Designing a minibinder against a gamma-glutamylcyclotransferase family protein

The target is a gamma-glutamylcyclotransferase family protein from Caldimonas thermodepolymerans.

Target sequence: MPFGTAGPSRGTGTPARAWCRPGCGATIGPPFERRRGARRKHARHPMSTLVFVYGTLKQGFPNFHRNPGRRIGGVYRTRQRLPLYVAGLPDEACAPWLVHQPGQGFQVPGELYEMPDEAMPGLDAFEEAGLPWGYERLRIEVEAVDDPSEVVTAWAYLKRPQQLSACPTLQGPFEAYTPALAAGYWLQGATP

Starting binder: MSEEEKEREKRRKKLKKFKKVFLKFYDLAKEFVSPDNPLFKRLDDHLDLLESDDDFVDKTSPKDLRQLYKEFFELAMKQEEQ

Modelled complex:
């Protein structure tokens, strides 16, 4: 079950199997419905599906039209440092790869969305979640940039460290997936 | 520079990037996949298209490129497990 085989993990340092590290999920527990939060900074359903997006699904970015969520709050960032790369594949340019290597890279900024439950299968399909070459949907901790005491557990789409060695080109790590980086983005079916 | 010239230059730069990524992909396949694997016939067919911008644009299929990457990825991960 661990992905800790020799190839993709070489040179990364932190094993991907450490995703369930004590600090990763244990400090937050349930989603954003804390007792104090009943008076709330936001109007959210207690059982919302929260997704943190850091790449092309962000507002104003190339795939925002595929994001059916309602934006929650302002800017969030990953609570742990994670390396964000820009990948070049035969059929996709400038793809944002946030890699599950906690402690490397930066606290990557992004946006938090409340997704309709019925939209999650389509989003998973777009990200090819669960397929060996796709993203893995993981729960991670994110914090509000303007109020770091506001910590939320949300789903996010990450690459496994093992996938790095099978990527034709990688640039990074970067602090953020900026509009300048996204300007070169395209996905299969586009001609240059 | 005219708008048409700007668009042609932009397209040329993007195409150069695609060809460069494909060459890197080919190099990766050589590291992970046996040269006897049928994947290389398909890769060589695409490599031949890099000689002409028109051939590359007109004759490459994004679906074929995606499928090639998927097949390569599975082979590469198998080798890494061994």
């Amino acid at each position: 079950m661990p992905f800790g085989t020799a190839g993709p993990s070489r040179g990364t340092g932190t094993p991907a199997r450490a995703w369930c590290r004590p600090g990763c999920g244990a400090t937050i527990g349930p989603p954003f419905e804390r007792r104090r939060g009943a008076r709330r900074k936001h109007a959210r359903h207690p059982m919302s599906t929260l997704v943190f997006v850091y790449g092309t699904l962000k507002q104003g970015f190339p795939n925002f039209h595929r994001n059916p969520g309602r934006r929650i709050g302002g800017v969030y960032r990953t609570r742990q440092r994670l390396p964000l790369y820009v990948a070049g594949l035969p059929d996709e340019a400038c793809a944002p790869w946030l890699v599950h290597q906690p402690g490397q890279g930066f606290q990557v900024p992004g946006e938090l969305y409340e997704m309709p439950d019925e939209a999650m299968p389509g989003l998973d399909a777009f990200e090819e979640a669960g397929l060996p070459w796709g993203y893995e949907r993981l729960r991670i901790e994110v914090e509000a940039v303007d109020d770091p005491s506001e910590v939320v557990t949300a789903w996010a789409y990450l690459k496994r460290p093992q996938q790095l060695s099978a990527c034709p080109t990688l640039q990074g790590p970067f602090e953020a997936y900026t509009p300048a980086l996204a300007a070169g983005y395209w996905l299969q079916g586009a001609t240059p | 520079m005219s708008e048409e010239e700007k668009e042609r230059e932009k397209r040329r730069k993007k195409l150069k990037k695609f060809k460069k990524v494909f060459l890197k992909f080919y190099d990766l396949a050589k590291e992970f996949v046996s040269p006897d694997n049928p994947l290389f016939k398909r890769l060589d067919d695409h490599l031949d298209l890099l000689e002409s911008d028109d051939d590359f644009v007109d004759k490459t299929s994004p679906k074929d490129l995606r499928q090639l990457y998927k097949e390569f990825f599975e082979l590469a991960m198998k080798q890494e497990e061994q």

Every structure and binding outcome here is computed, and none is measured.

1. Q: Binder Ala76 has no steady contact with the target. Does Ala76→His bring stronger binding than the starting design?
A: No, predicted binding weakens, and the starting design remains the current lead. His76 hydrogen-bonds to target Ser165 and rests against it and Ala166, but binder Leu65 loses target Pro90. Fitting the larger side chain may cost packing elsewhere.

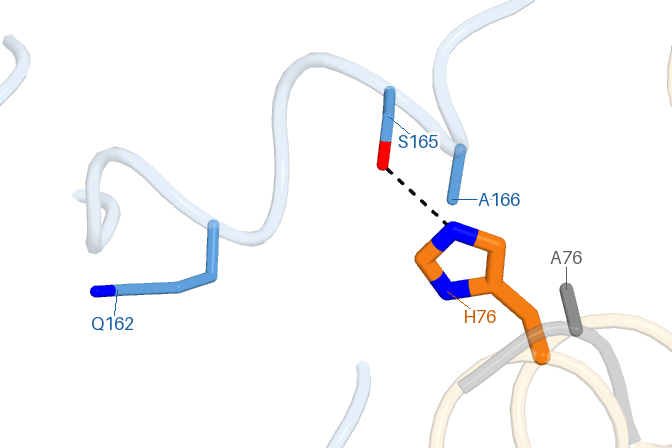
Ala76→His near target Gln162, Ser165 and Ala166, with the old side chain gray, the new orange and target residues blue. Only one of the repeated predictions is pictured each time, with dashes for its possible hydrogen bonds; the description keeps to bonds found in a majority of the models.

2. Q: Binder Lys24 touches target Pro168 and Thr169, Leu65 touches target Pro90, and Glu74 touches target Trp133. Are Lys24→Met, Leu65→Met and Glu74→Tyr together likely to hurt the interaction?
A: Yes, they are predicted to hurt it badly and are dropped. The binder cannot be placed reliably, so contacts offer no explanation and no single replacement can be blamed.

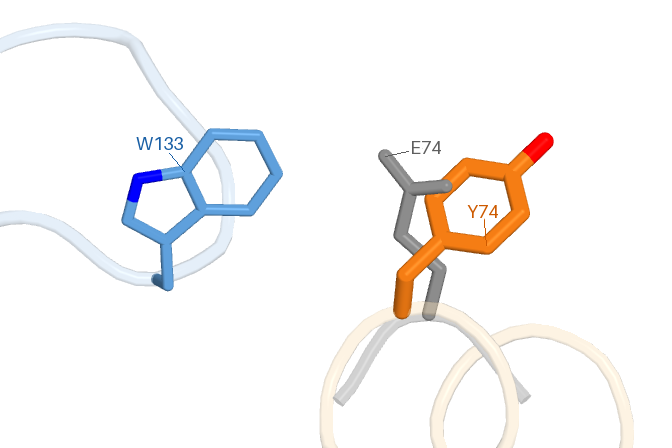
Glu74→Tyr beside target Trp133, overlaid on the earlier pose.

3. Q: Binder Val21 lies against target Gly88 and Leu89. Weaker or stronger: the binder with Val21→Ile?
A: Stronger, by prediction, and it becomes the current lead. Ile21 keeps both contacts and reaches target Ala93. Its extra carbon probably fills this nonpolar patch better.

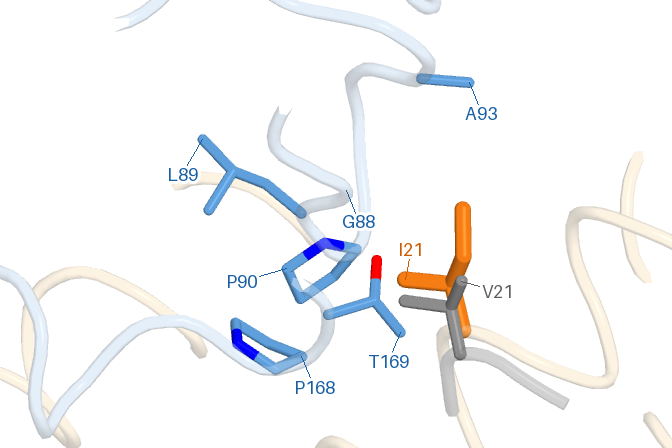
Val21→Ile among target Gly88, Leu89, Pro90 and Ala93.

4. Q: Binder Phe72 rests on target Ala166. Does Phe72→Ile help or harm binding?
A: It harms predicted binding, so Phe72 stays. Ile72 has no lasting target contact, and binder Tyr69 loses its hydrogen bond to the backbone of target Ala166, although binder Met77 gains target Gln162. Isoleucine seems too short to span the gap.

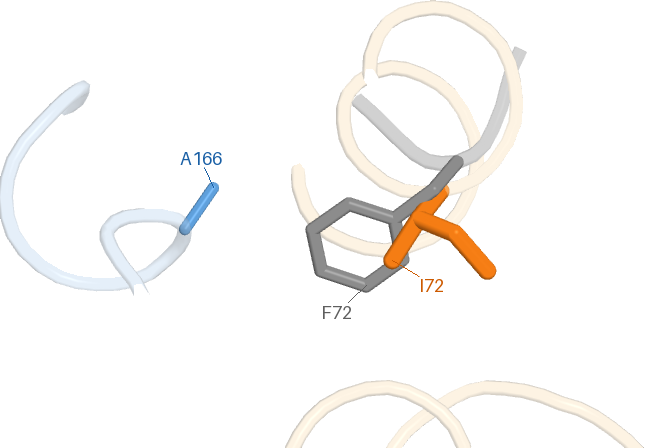
Phe72→Ile beside target Ala166.

5. Q: Binder Lys17 touches target Ala93, Phe18 touches target Pro90 and Trp186, and Lys63 has no steady partner. Do Lys17→Ser, Phe18→Met and Lys63→Ser strengthen binding over the current lead?
A: Yes, stronger binding is predicted, and all three carry forward. Ser17 hydrogen-bonds to target Trp186, while Met18 lies against target Trp186 and Gln188. Binder Lys14 gains a hydrogen bond to that glutamine, and binder Lys70 loses its salt bridge to target Glu128. The new hydrogen bonds may explain the gain, but no replacement earns the credit alone.

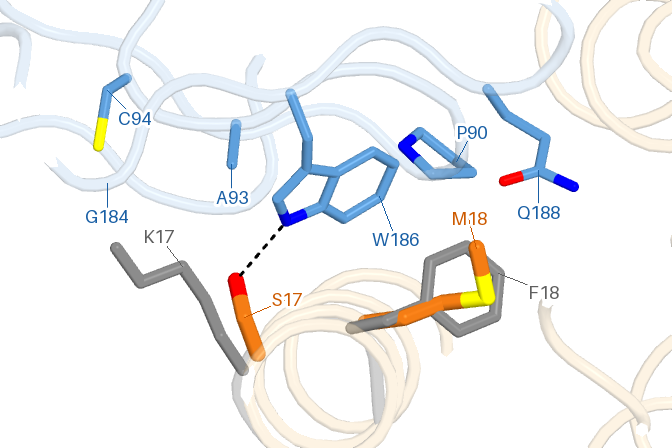
Lys17→Ser and Phe18→Met near target Pro90, Ala93, Trp186 and Gln188.

6. Q: Thr60, in a binder loop, touches target Gln188 and hydrogen-bonds to it through its own backbone. Is Thr60→His likely to hurt the interaction?
A: No, predicted binding stays about the same, and Thr60 is kept. His60 only grazes target Gln188 and Gly189, suggesting that the threonine's contacts contribute little.

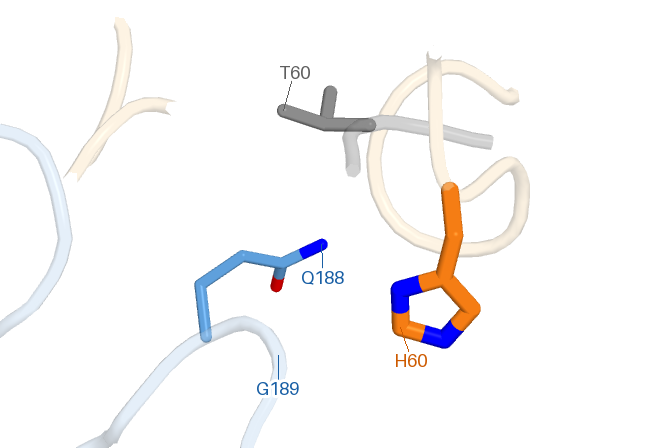
Thr60→His beside target Gln188 and Gly189.

7. Q: Binder Ile21 covers target Gly88, Leu89 and Ala93, Phe25 meets target Pro90 and Pro168, and Arg66 forms salt bridges with target Asp91 and Glu128. Weaker or stronger: the binder with Ile21→His, Phe25→Met and Arg66→Ser?
A: Far weaker in the prediction, so none is kept. His21 hydrogen-bonds to target Thr169, but Met25 loses target Pro168 and Ser66 scarcely reaches target Asp91. Losing the arginine's salt bridges and the ring between the prolines plausibly outweighs any gains, though the effects cannot be separated.

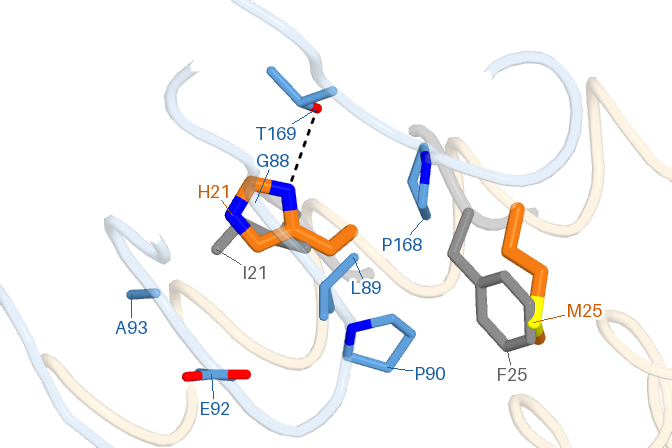
Ile21→His and Phe25→Met near target Gly88, Leu89, Pro90, Pro168 and Thr169.

8. Q: Binder Glu80 hydrogen-bonds to target Ser165. Does Glu80→Asp help or harm?
A: Neither, really, as computed, and the current lead stands. Asp80 makes the same bond, so the shorter acid apparently still reaches.

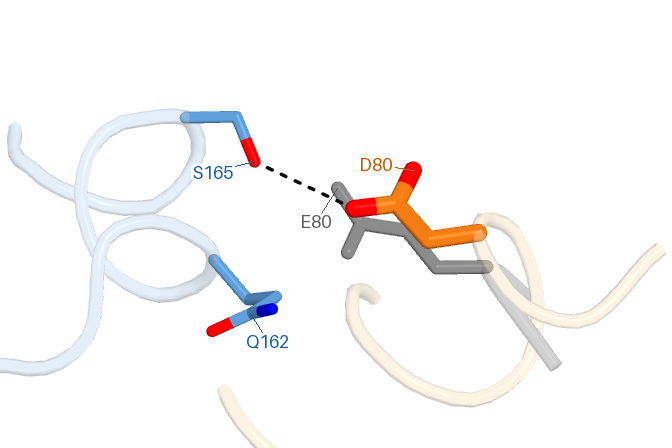
Glu80→Asp near target Gln162 and Ser165.

9. Q: Binder Phe73 nestles among target Pro132, Trp133, Gln163 and Ala166. Does Phe73→Arg bring stronger binding than the current lead?
A: No, predicted binding weakens greatly, and Phe73 stays. The binder shifts, with Arg73 touching only target Trp19 and Trp133. A flexible, charged side chain is probably a poor substitute for a ring in this largely nonpolar site.

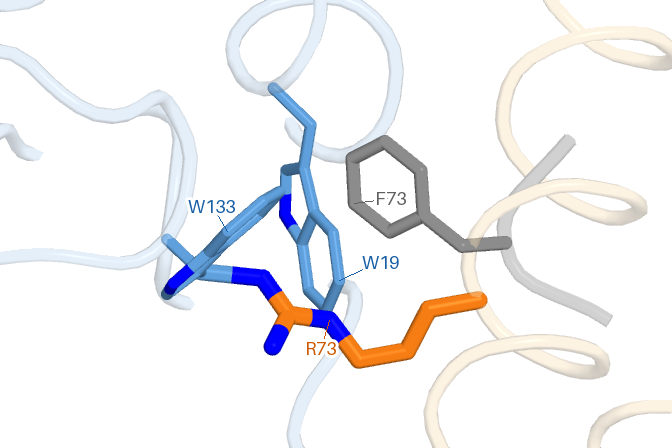
Phe73→Arg near target Trp19 and Trp133, with the old binder overlaid on the new pose.

10. Q: Binder Ser17 hydrogen-bonds to target Trp186, the Thr60 backbone bonds to target Gln188, and Phe72 touches target Ala166. Are Ser17→Ala, Thr60→Leu and Phe72→Trp likely to hurt?
A: No, the modelled interaction is about as strong, and the current lead is unchanged. In a shifted pose, Ala17 touches target Trp186 without the hydrogen bond, Leu60 keeps its backbone bond, and Trp72 hydrogen-bonds to the backbone of target Ala166. Gains and losses may cancel.

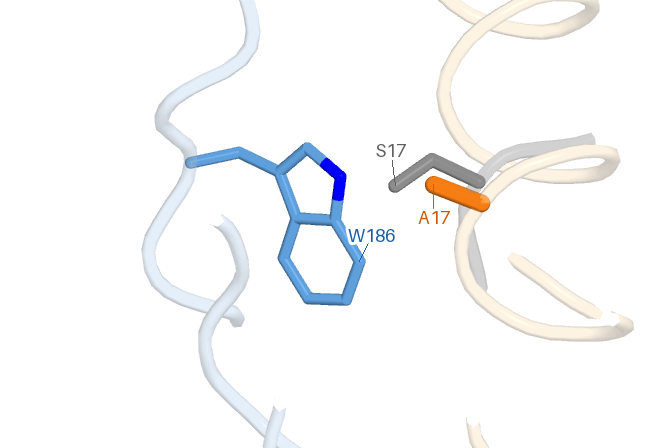
Ser17→Ala beside target Trp186, with the old binder overlaid on the new pose.

11. Q: Binder Leu28 lies along target Ala166, Cys167 and Pro168, Phe32 brushes target Ser165, and Lys70 leans on target Trp133. Weaker or stronger: the binder with Leu28→Phe, Phe32→Tyr and Lys70→Ala?
A: Neither, by prediction, so they are not adopted. Phe28 keeps only target Pro168, Tyr32 has no steady contact, and Ala70 still meets target Trp133. The pose shifts, and added packing by binder Phe22 and Phe25 may offset the losses.

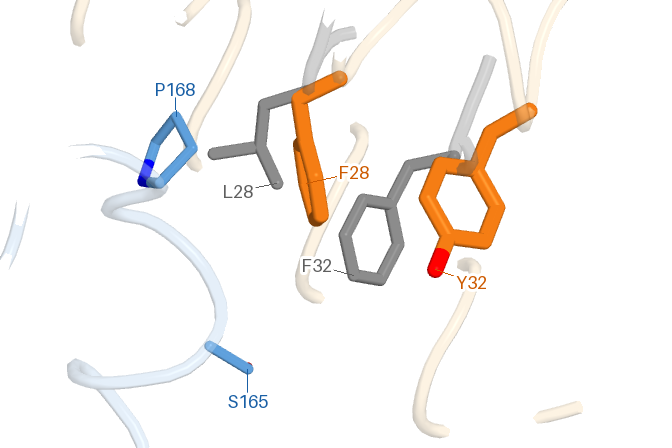
Leu28→Phe and Phe32→Tyr near target Ser165 and Pro168, with the old binder overlaid on the new pose.

12. Q: Binder Lys24 touches target Pro168 and Thr169, Arg66 pairs with target Asp91 and Glu128, and Phe73 fills the site around target Pro132 and Trp133. Do Lys24→Arg, Arg66→Ile and Phe73→Met help or harm?
A: They harm predicted binding severely and are discarded. Arg24 keeps the lysine's contacts, but Ile66 touches target Asp91 with no charge to offer, and Met73 misses target Pro132. The lost salt bridges and ring are likely causes, though neither is isolated here.

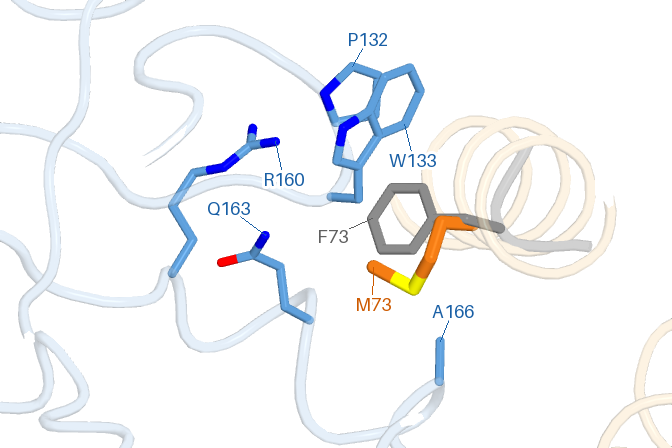
Phe73→Met among target Pro132, Trp133, Arg160, Gln163 and Ala166.

13. Q: Binder Arg66 bridges target Asp91 and Glu128, while Phe73 sits against target Pro132, Trp133, Gln163 and Ala166. Do Arg66→Asp and Phe73→Tyr bring stronger binding?
A: No, predicted binding is far weaker, and the current lead stands. No reliable pose emerges, so any reason is conjecture: Asp66 may repel the target's acids, and the tyrosine hydroxyl may fit poorly.

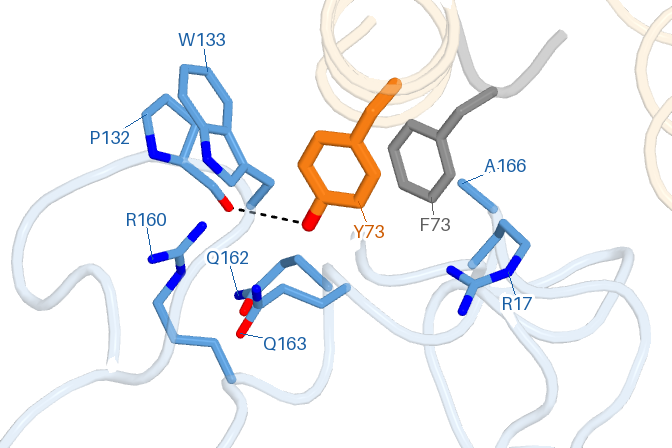
Phe73→Tyr near target Pro132, Trp133, Arg160, Gln163 and Ala166.

14. Q: Binder Leu65 contacts target Pro90, Asp91 and Gln188. Is Leu65→Ile likely to hurt the interaction?
A: No, it is expected to stay much the same, and Leu65 remains. Ile65 loses target Gln188 but keeps the other contacts, which apparently suffice.

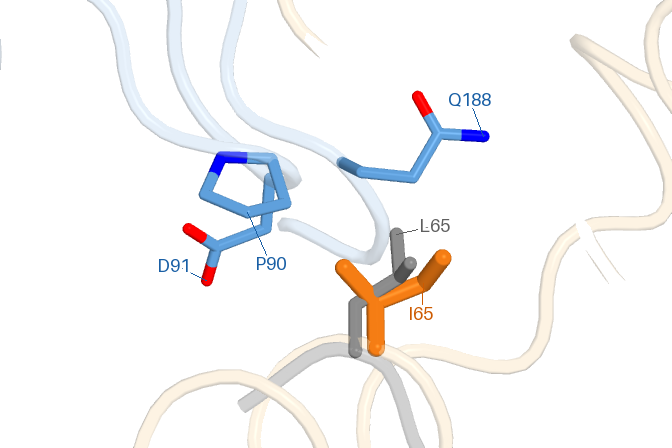
Leu65→Ile beside target Pro90, Asp91 and Gln188.

15. Q: Binder Lys78 has no steady target contact, and Glu80 hydrogen-bonds to target Ser165. Weaker or stronger: the binder with Lys78→Glu and Glu80→Gln?
A: Stronger, as modelled, and both enter the current lead. Glu78 also lacks a steady partner, while Gln80 keeps the serine bond and adds one to the backbone of target Gln162. Binder Phe22 and Phe25 gain packing as Met18 and Leu28 lose some. An amide can donate a hydrogen bond where a carboxylate cannot, which may help, but neither replacement is tested alone.

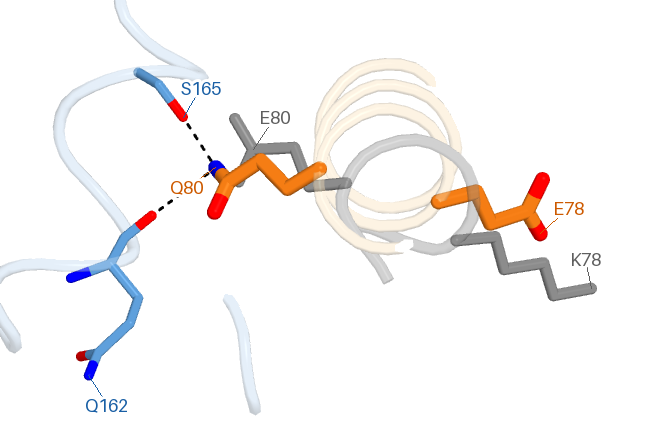
Lys78→Glu and Glu80→Gln, shown with target Gln162 and Ser165.

The best design overall carries Val21→Ile, Lys17→Ser, Phe18→Met, Lys63→Ser, Lys78→Glu and Glu80→Gln. It is predicted to bind far better than the start, with a confidently modelled interface.

Final binder: MSEEEKEREKRRKKLKSMKKIFLKFYDLAKEFVSPDNPLFKRLDDHLDLLESDDDFVDKTSPSDLRQLYKEFFELAMEQQEQ

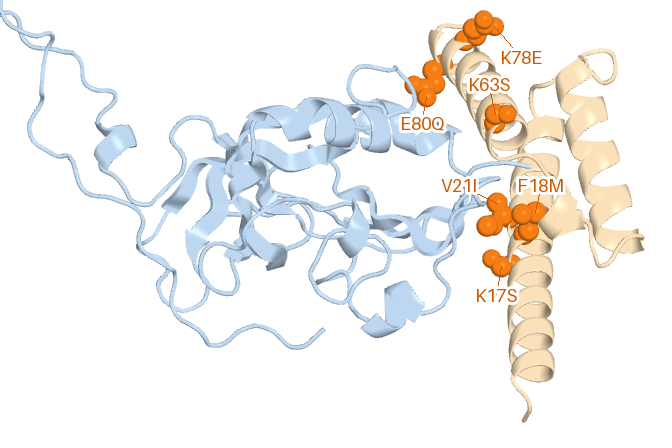
The final complex, with the target pale blue, the binder pale orange and side chains that differ from the start as orange spheres.

What does this target want from a binder? The predictions favor nonpolar packing from two helices. On the binder's first helix, isoleucine at 21 covers target Gly88, Leu89 and Ala93, while Phe25 spans target Pro90 and Pro168. On the third, they favor a large aromatic at 72 to reach target Ala166, and phenylalanine at 73 against target Pro132 and Trp133. Binder Arg66, facing target Asp91 and Glu128, also looks worth keeping, although it is only ever replaced alongside other residues.

Around this core, the favored design has Ser17 and Met18 against target Trp186, and Gln80 bonding to target Gln162 and Ser165, each introduced as part of a group. Binder positions 60 and 65 tolerate histidine and isoleucine, respectively, without gain. The predictions argue against shortening the side chain at 72, putting arginine at 73, or adopting combinations that remove the positive charge at 66.